# Mutating a minibinder against a bacterial peptidyl-prolyl cis-trans isomerase

Target, a bacterial peptidyl-prolyl cis-trans isomerase (possibly one domain of it): MGKAIQFEDLRPGNGPTAERGHTVTIRYTGFLNRGDKFQENITATFRLGSREVIPGLAYGVEGMRVGGLRRVRVGPHLAYGAAGVPGLIPPNAVLIFEVELLETEEP

Starting design, an 89-residue minibinder: DEEELEEIERRLEEAEGDEDALLEIVKEHAEIFAGFAMLMAVRDPETGEMKAVPLDPDSEESRRKFVRVLLQNPELPEALLAFVRALRQ

Co-folded model of the target and the binder:
């Protein structure tokens, strides 16, 4: 339980695997540890390995297959840390993401 | 860095809707804006889906897109300024 990131595949995908360097498109919902949503059904496209998203989300997407659904639990050091985001993410928040991998494309 | 945050706040207030000024600020402080960018979401007018606009701090194209989204969505520059002000406290 001391890990900064934990994940569980809720539905394994059967399409291509997301790897570093790929451009991925995901749909995700973010929850605070107590269950309140801070984002819901957001689509994002980004390159795995870039600094476009918080590290915990990027690490959680690596290894997913297209069509998969994964729950990712991210400790604050891989998210928004002690500062949080005023009005949205509390200080030292653990975040839960439910992530669906929609597409992955080689560079 | 409090000095960096104070400068960002000042420059954002001065720039308002000036695209070139905003781009320069984002270029010089891109890591701070990248954290905020992931939490931005805009509605795709064709699909109705909410889409995040991730910012790659190392990509000029990504920085320009981020600035244009700010200019096209008046509530976002205000939210960004409030975010920067909150970080200073």
């Amino acid at each position: 339980m001391g890990k900064a990131i934990q994940f569980e595949d809720l539905r394994p995908g059967n399409g291509p695997t997301a790897e570093r360097g790929h451009t991925v498109t995901i749909r995700y919902t973010g929850f605070l540890n107590r269950g309140d949503k801070f984002q819901e059904n957001i689509t994002a496209t980004f390159r795995l390995g870039s600094r476009e998203v918080i590290p915990g989300l990027a690490y959680g997407v690596e290894g997913m297959r297209v069509g998969g659904l994964r729950r990712v639990r991210v400790g604050p050091h891989l998210a928004y840390g002690a500062a949080g985001v005023p009005g949205l993410i509390p200080p030292n928040a653990v975040l839960i993401f439910e992530v669906e991998l929609l597409e992955t494309e080689e560079p | 860095d409090e000095e960096e945050l104070e400068e960002i706040e000042r420059r954002l207030e001065e720039a308002e809707g000036d695209e070139d000024a905003l781009l320069e600020i984002v270029k010089e402080h891109a890591e701070i804006f990248a954290g905020f960018a992931m939490l931005m979401a805009v509605r795709d007018p064709e699909t109705g889906e909410m889409k995040a606009v991730p910012l790659d701090p190392d990509s000029e194209e990504s920085r320009r897109k981020f600035v244009r989204v700010l200019l096209q969505n008046p509530e976002l520059p205000e939210a960004l300024l409030a975010f920067v002000r909150a970080l200073r406290q």

The site combines a nonpolar surface, an exposed strand and a charged loop. From the binder's third helix, M38 packs against target V53, I54, L57 and F97, and L39 against target F38, Y80, V85 and L88. The binder's second strand pairs with target T43 through the backbone of M50 and A52, while binder E49 forms a salt bridge with target R27.

Binder E31 and D58 form salt bridges with R51 in the target's charged loop. In the binder's fifth helix, F83 and A86 rest on target V85 and P86.

All structures and binding effects here are computed, not measured. Each trial mutates the working design, the best binder so far, and is compared with it.

## Trial 1: Position 51

K to R at position 51 is predicted to be neutral. The lysine, in the binder's second strand, only grazes target I42 and T43. Arginine keeps the positive charge, packs against T43 and hydrogen-bonds to target T45. Exposed hydrogen bonds compete with water, which may explain why this one adds little. The mutation is not kept.

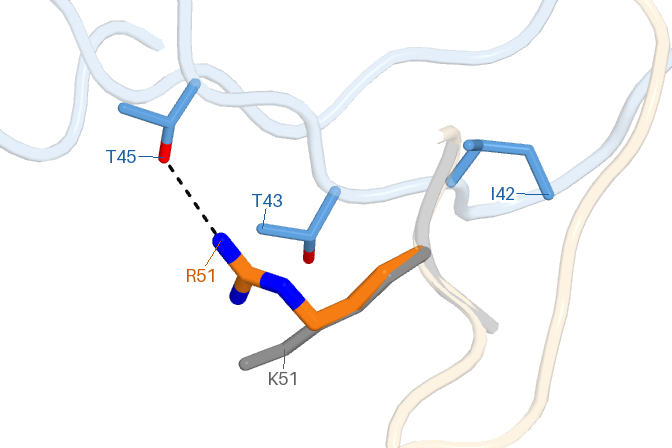
K to R at position 51 beside target I42, T43 and T45, with the old side chain gray, the new one orange and target residues blue. Throughout, dashed lines are the polar contacts of just the one model drawn; a bond that most other predictions lack is treated as absent in the text.

## Trial 2: Positions 39 and 55

With L to V at position 39 and L to Y at position 55, the modelled interaction gets weaker. The shorter valine still meets target Y80, V85 and L88 and adds a backbone hydrogen bond to Q39, but loses F38. Binder M38 also loses target F97 and its own bond to Q39, though it gains Y80.

In the loop, binder Y55 makes a backbone hydrogen bond to target E52, which leucine only brushed. Poorer nonpolar packing is a plausible cause, but the mutations are not separated. Both are dropped.

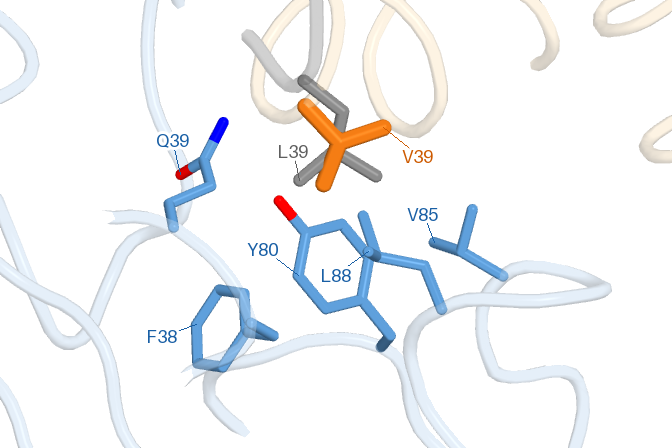
L to V at position 39, with target F38, Q39, Y80, V85 and L88.

## Trial 3: Positions 52 and 56

A to S at position 52 and D to N at position 56 are together predicted to be deleterious. Serine preserves the strand's backbone bond to target T43. In the binder's loop, D56 packs against target E52 despite their like charges; asparagine removes the repulsion but also most of the contact. Either that loss or the added serine hydroxyl could be responsible, and neither mutation is retained.

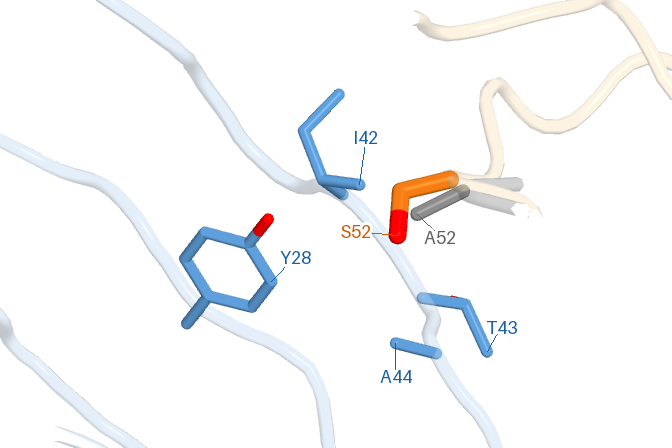
A to S at position 52, with target Y28, I42, T43 and A44.

## Trial 4: Positions 32 and 36

After I to R at position 32 and F to Y at position 36, computed binding goes up sharply. Both lie in the binder's third helix, and neither original residue has a lasting target contact. Y36 now packs against target V85, R32 stays clear of the target, and binder P54 loses target F46.

The tyrosine may extend the nonpolar interface, while arginine may suit a helix surface better than isoleucine. The credit cannot be divided, and both enter the working design.

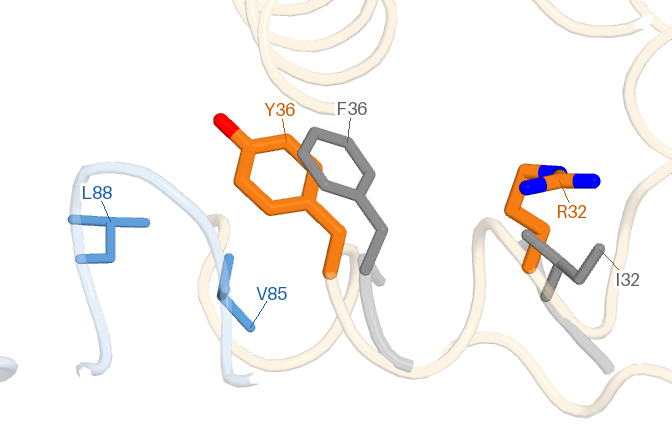
F to Y at position 36 and I to R at position 32, with target V85 and L88.

## Trial 5: Position 40

M to E at position 40 makes the design less likely to bind, by the model. This loop methionine has no persistent target contact, and glutamate just reaches target Q39. Binder A41 gains packing against target I42, while M38 loses target L57. A charge next to the nonpolar contacts may be unwelcome, though these small shifts do not establish a cause. Methionine stays.

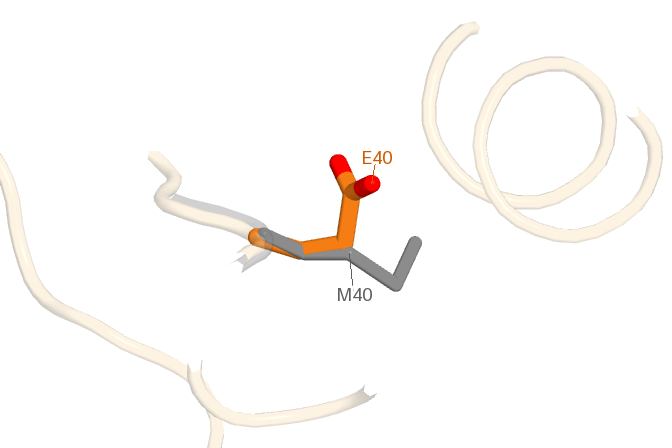
M to E at position 40, with no target residue near enough to be drawn.

## Trial 6: Positions 41 and 55

Combining A to L at position 41 with L to V at position 55 makes the modelled interaction much weaker. In the binder's first strand, leucine packs against target I42, which alanine hardly reaches. V55, like the leucine it replaces, only skims target R51 and E52.

Elsewhere, binder P54 gains target V53, but L39 loses target Q39 and L87 loses target P86. Added bulk at 41 may shift the binder, or valine may distort the loop. The pair is discarded.

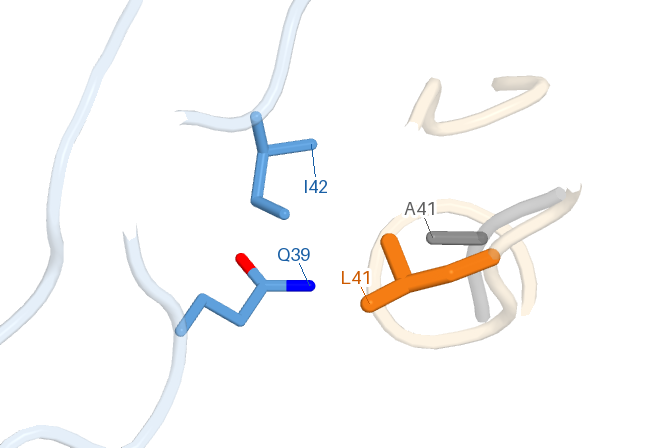
A to L at position 41, with target Q39 and I42.

## Trial 7: Positions 39 and 50

L to I at position 39 with M to I at position 50 is predicted to be strongly deleterious. Binder I39 keeps leucine's nonpolar partners but loses target Q39. Binder I50 retains the backbone bond to target T43 and adds packing against I42.

The larger change is at binder M38, which leaves target I54, L57 and F97 and meets Y28 instead. As with valine in trial 2, branching near the backbone at 39 may unseat this neighbor, although position 50 could contribute. Neither mutation is kept.

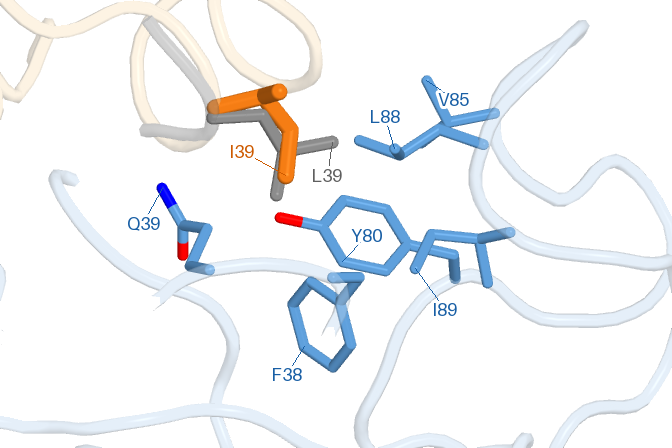
L to I at position 39, with target F38, Q39, Y80, V85, L88 and I89.

## Trial 8: Positions 56 and 86

With D to L at position 56 and A to V at position 86, computed binding goes down steeply. Beforehand, binder D56 lies against target E52, and A86 against target P86. Afterwards the model cannot place the binder reliably, so new contacts are unknown. Leucine may suit the charged surroundings poorly, or valine may crowd the proline. The working design is unchanged.

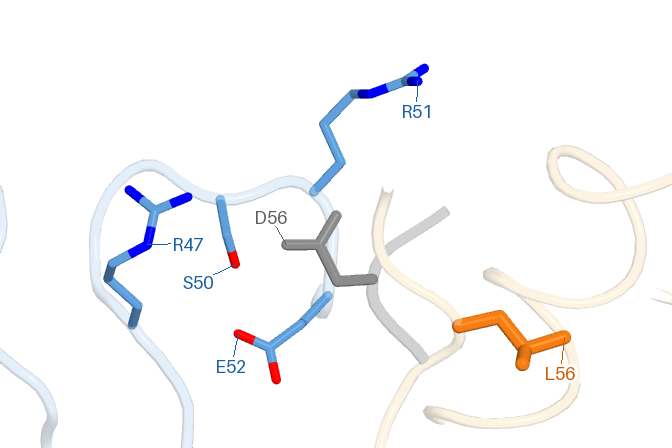
D to L at position 56, overlaid on the earlier pose, with target R47, S50, R51 and E52.

## Trial 9: Position 56

D to Y at position 56 leaves the design far less likely to bind, by the model. A small acidic residue beside target E52 becomes a large aromatic one, and no dependable binding arrangement emerges. Every variant replacing D56 has fared worse, although only this one isolates the position. Aspartate often stabilizes turns, so it may shape the binder's loop, and it is retained.

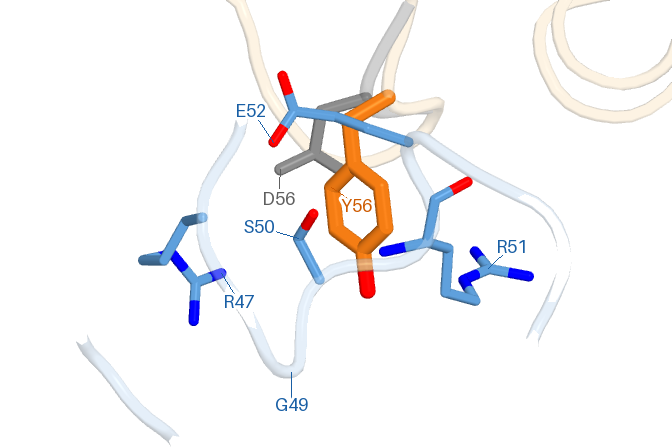
D to Y at position 56, overlaid on the earlier pose, with target R47, G49, S50, R51 and E52.

## Trial 10: Positions 49 and 54

E to I at position 49 and P to Q at position 54 leave computed binding about level. Isoleucine gives up the strand's salt bridge to target R27 and hydrogen bond to T43. Glutamine trades the loop proline's packing against target E52 for glancing contacts with A44, T45, F46, E52 and V53. Binder M38 loses target L57. These contacts appear dispensable, unless the mutations offset each other. Neither is adopted.

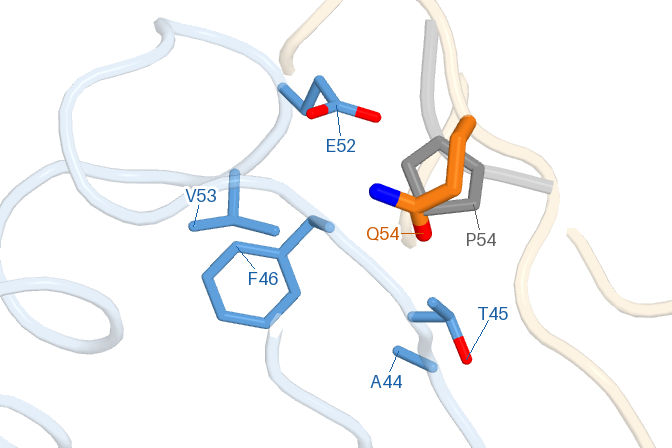
P to Q at position 54, with target A44, T45, F46, E52 and V53.

## Trial 11: Position 39

L to A at position 39 weakens the modelled interaction. Alanine still touches target Y80 and V85 and makes a backbone hydrogen bond to Q39, but cannot reach F38 or L88. Binder M38 shifts from target I54 and F97 toward Y28, and binder E49 loses its salt bridge.

All three replacements of L39 coincide with M38 losing F97, suggesting that leucine both fills its own space and positions its neighbor. Leucine stays.

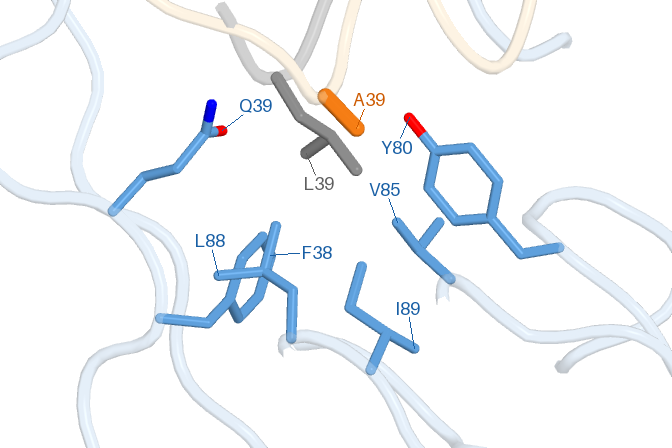
L to A at position 39, with target F38, Q39, Y80, V85, L88 and I89.

## Trial 12: Position 87

L to A at position 87 is predicted to be beneficial. This leucine in the fifth helix packs against target P86, which alanine scarcely contacts. In exchange, binder F83 gains target L88 and binder D58 packs against target R51, although L39 loses target Q39. The smaller side chain may let the helix settle more closely on the target's loop. A87 joins the working design.

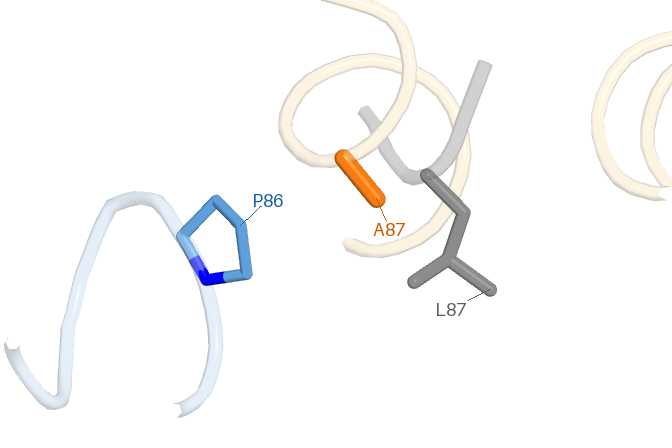
L to A at position 87, with target P86.

## Trial 13: Positions 43 and 71

The modelled interaction is essentially unchanged by R to K at position 43 and L to V at position 71. These residues, in the binder's first strand and fourth helix, make no sustained target contact before or after. Conservative changes away from the interface seem to be tolerated, but these are not carried forward.

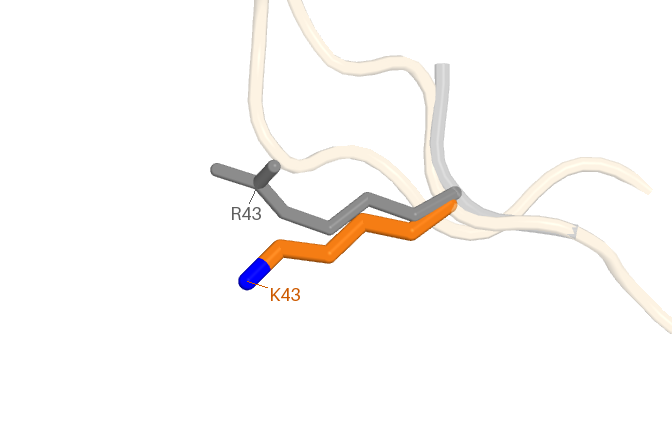
R to K at position 43, with no target residue within drawing range.

## Trial 14: Position 50

M to R at position 50 is predicted to be neutral. Arginine preserves the backbone bond to target T43 and adds packing against I42. Strand pairing uses main-chain atoms, which probably explains why a very different side chain is accepted. The working design keeps methionine.

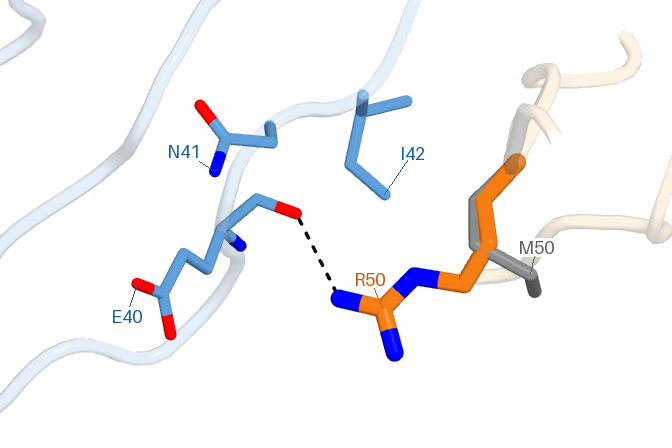
M to R at position 50, with target E40, N41 and I42.

## Trial 15: Position 51

K to R at position 51, now alongside R32, Y36 and A87, hardly moves computed binding. As in trial 1, arginine replaces lysine's faint contacts with packing against target T43 and a hydrogen bond to T45. The extra polar contact again seems to offer little, and lysine remains.

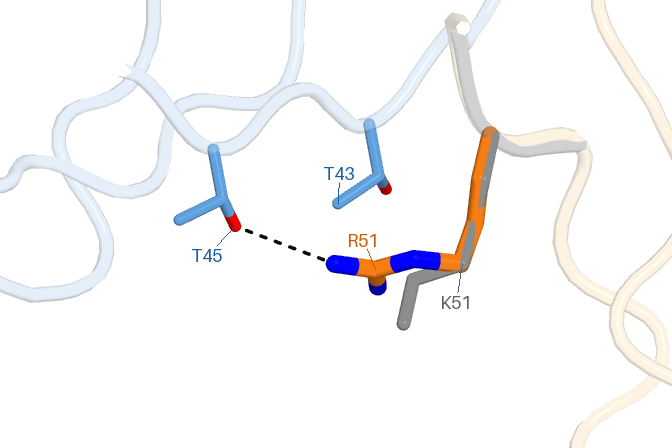
K to R at position 51, with target T43 and T45.

## Trial 16: Positions 38 and 39

M to K at position 38 with L to A at position 39 is predicted to be severely deleterious. The methionine packs against target V53, I54 and F97, and the leucine against F38, Y80, V85 and L88. With both replaced, the model finds no trustworthy placement.

Alanine at 39 alone did less harm in trial 11, on a slightly different design. Lysine therefore probably adds to the loss, since burying a charge among nonpolar residues is costly. Both mutations are rejected.

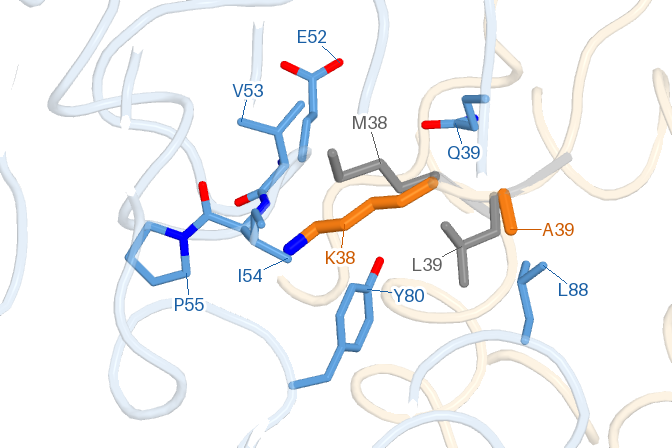
M to K at position 38 and L to A at position 39, overlaid on the earlier pose, with target Q39, V53, I54, Y80 and L88.

## The final design and what the target favors

The best design comes from trial 12 and carries I to R at position 32, F to Y at position 36 and L to A at position 87. It is far more likely to bind than the starting design, by the model, and its interface is predicted with confidence.

Final design: DEEELEEIERRLEEAEGDEDALLEIVKEHAERFAGYAMLMAVRDPETGEMKAVPLDPDSEESRRKFVRVLLQNPELPEALLAFVRAARQ

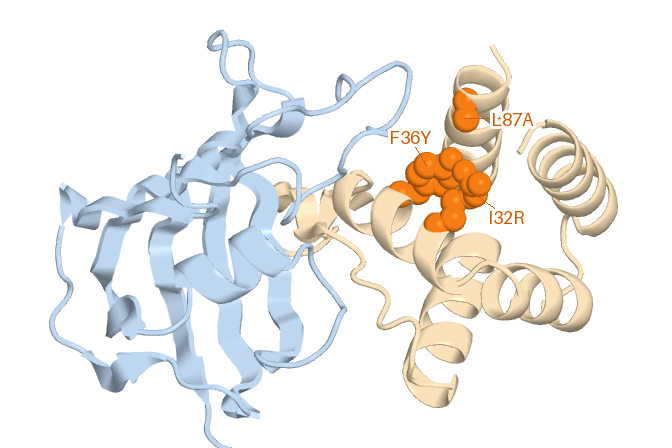
The final complex, with the target pale blue, the binder pale orange and side chains that differ from the start as orange spheres.

The predictions favor an interface centered on nonpolar residues in the binder's third helix: methionine at 38 against target V53, I54 and F97, and leucine at 39 against F38, Y80, V85 and L88. They also favor tyrosine at 36, against target V85, together with arginine at 32. In the fifth helix, a small residue at 87 is preferred beside target P86, with binder F83 reaching V85 and L88.

Binder positions 50 and 52 supply backbone pairing with target T43, and extra side-chain contacts from 50 or 51 bring no predicted gain. Binder E31 and D58 keep their salt bridges to target R51, though neither is tested by mutation. Aspartate is favored at 56, despite the nearby target E52.

The predictions argue against shortening L39, placing an acid at 40 or putting a bulky side chain at 56. Lysine at 38, β-branched residues at 39, leucine at 41 and valine at 86 are also suspect, though each is seen only alongside another mutation.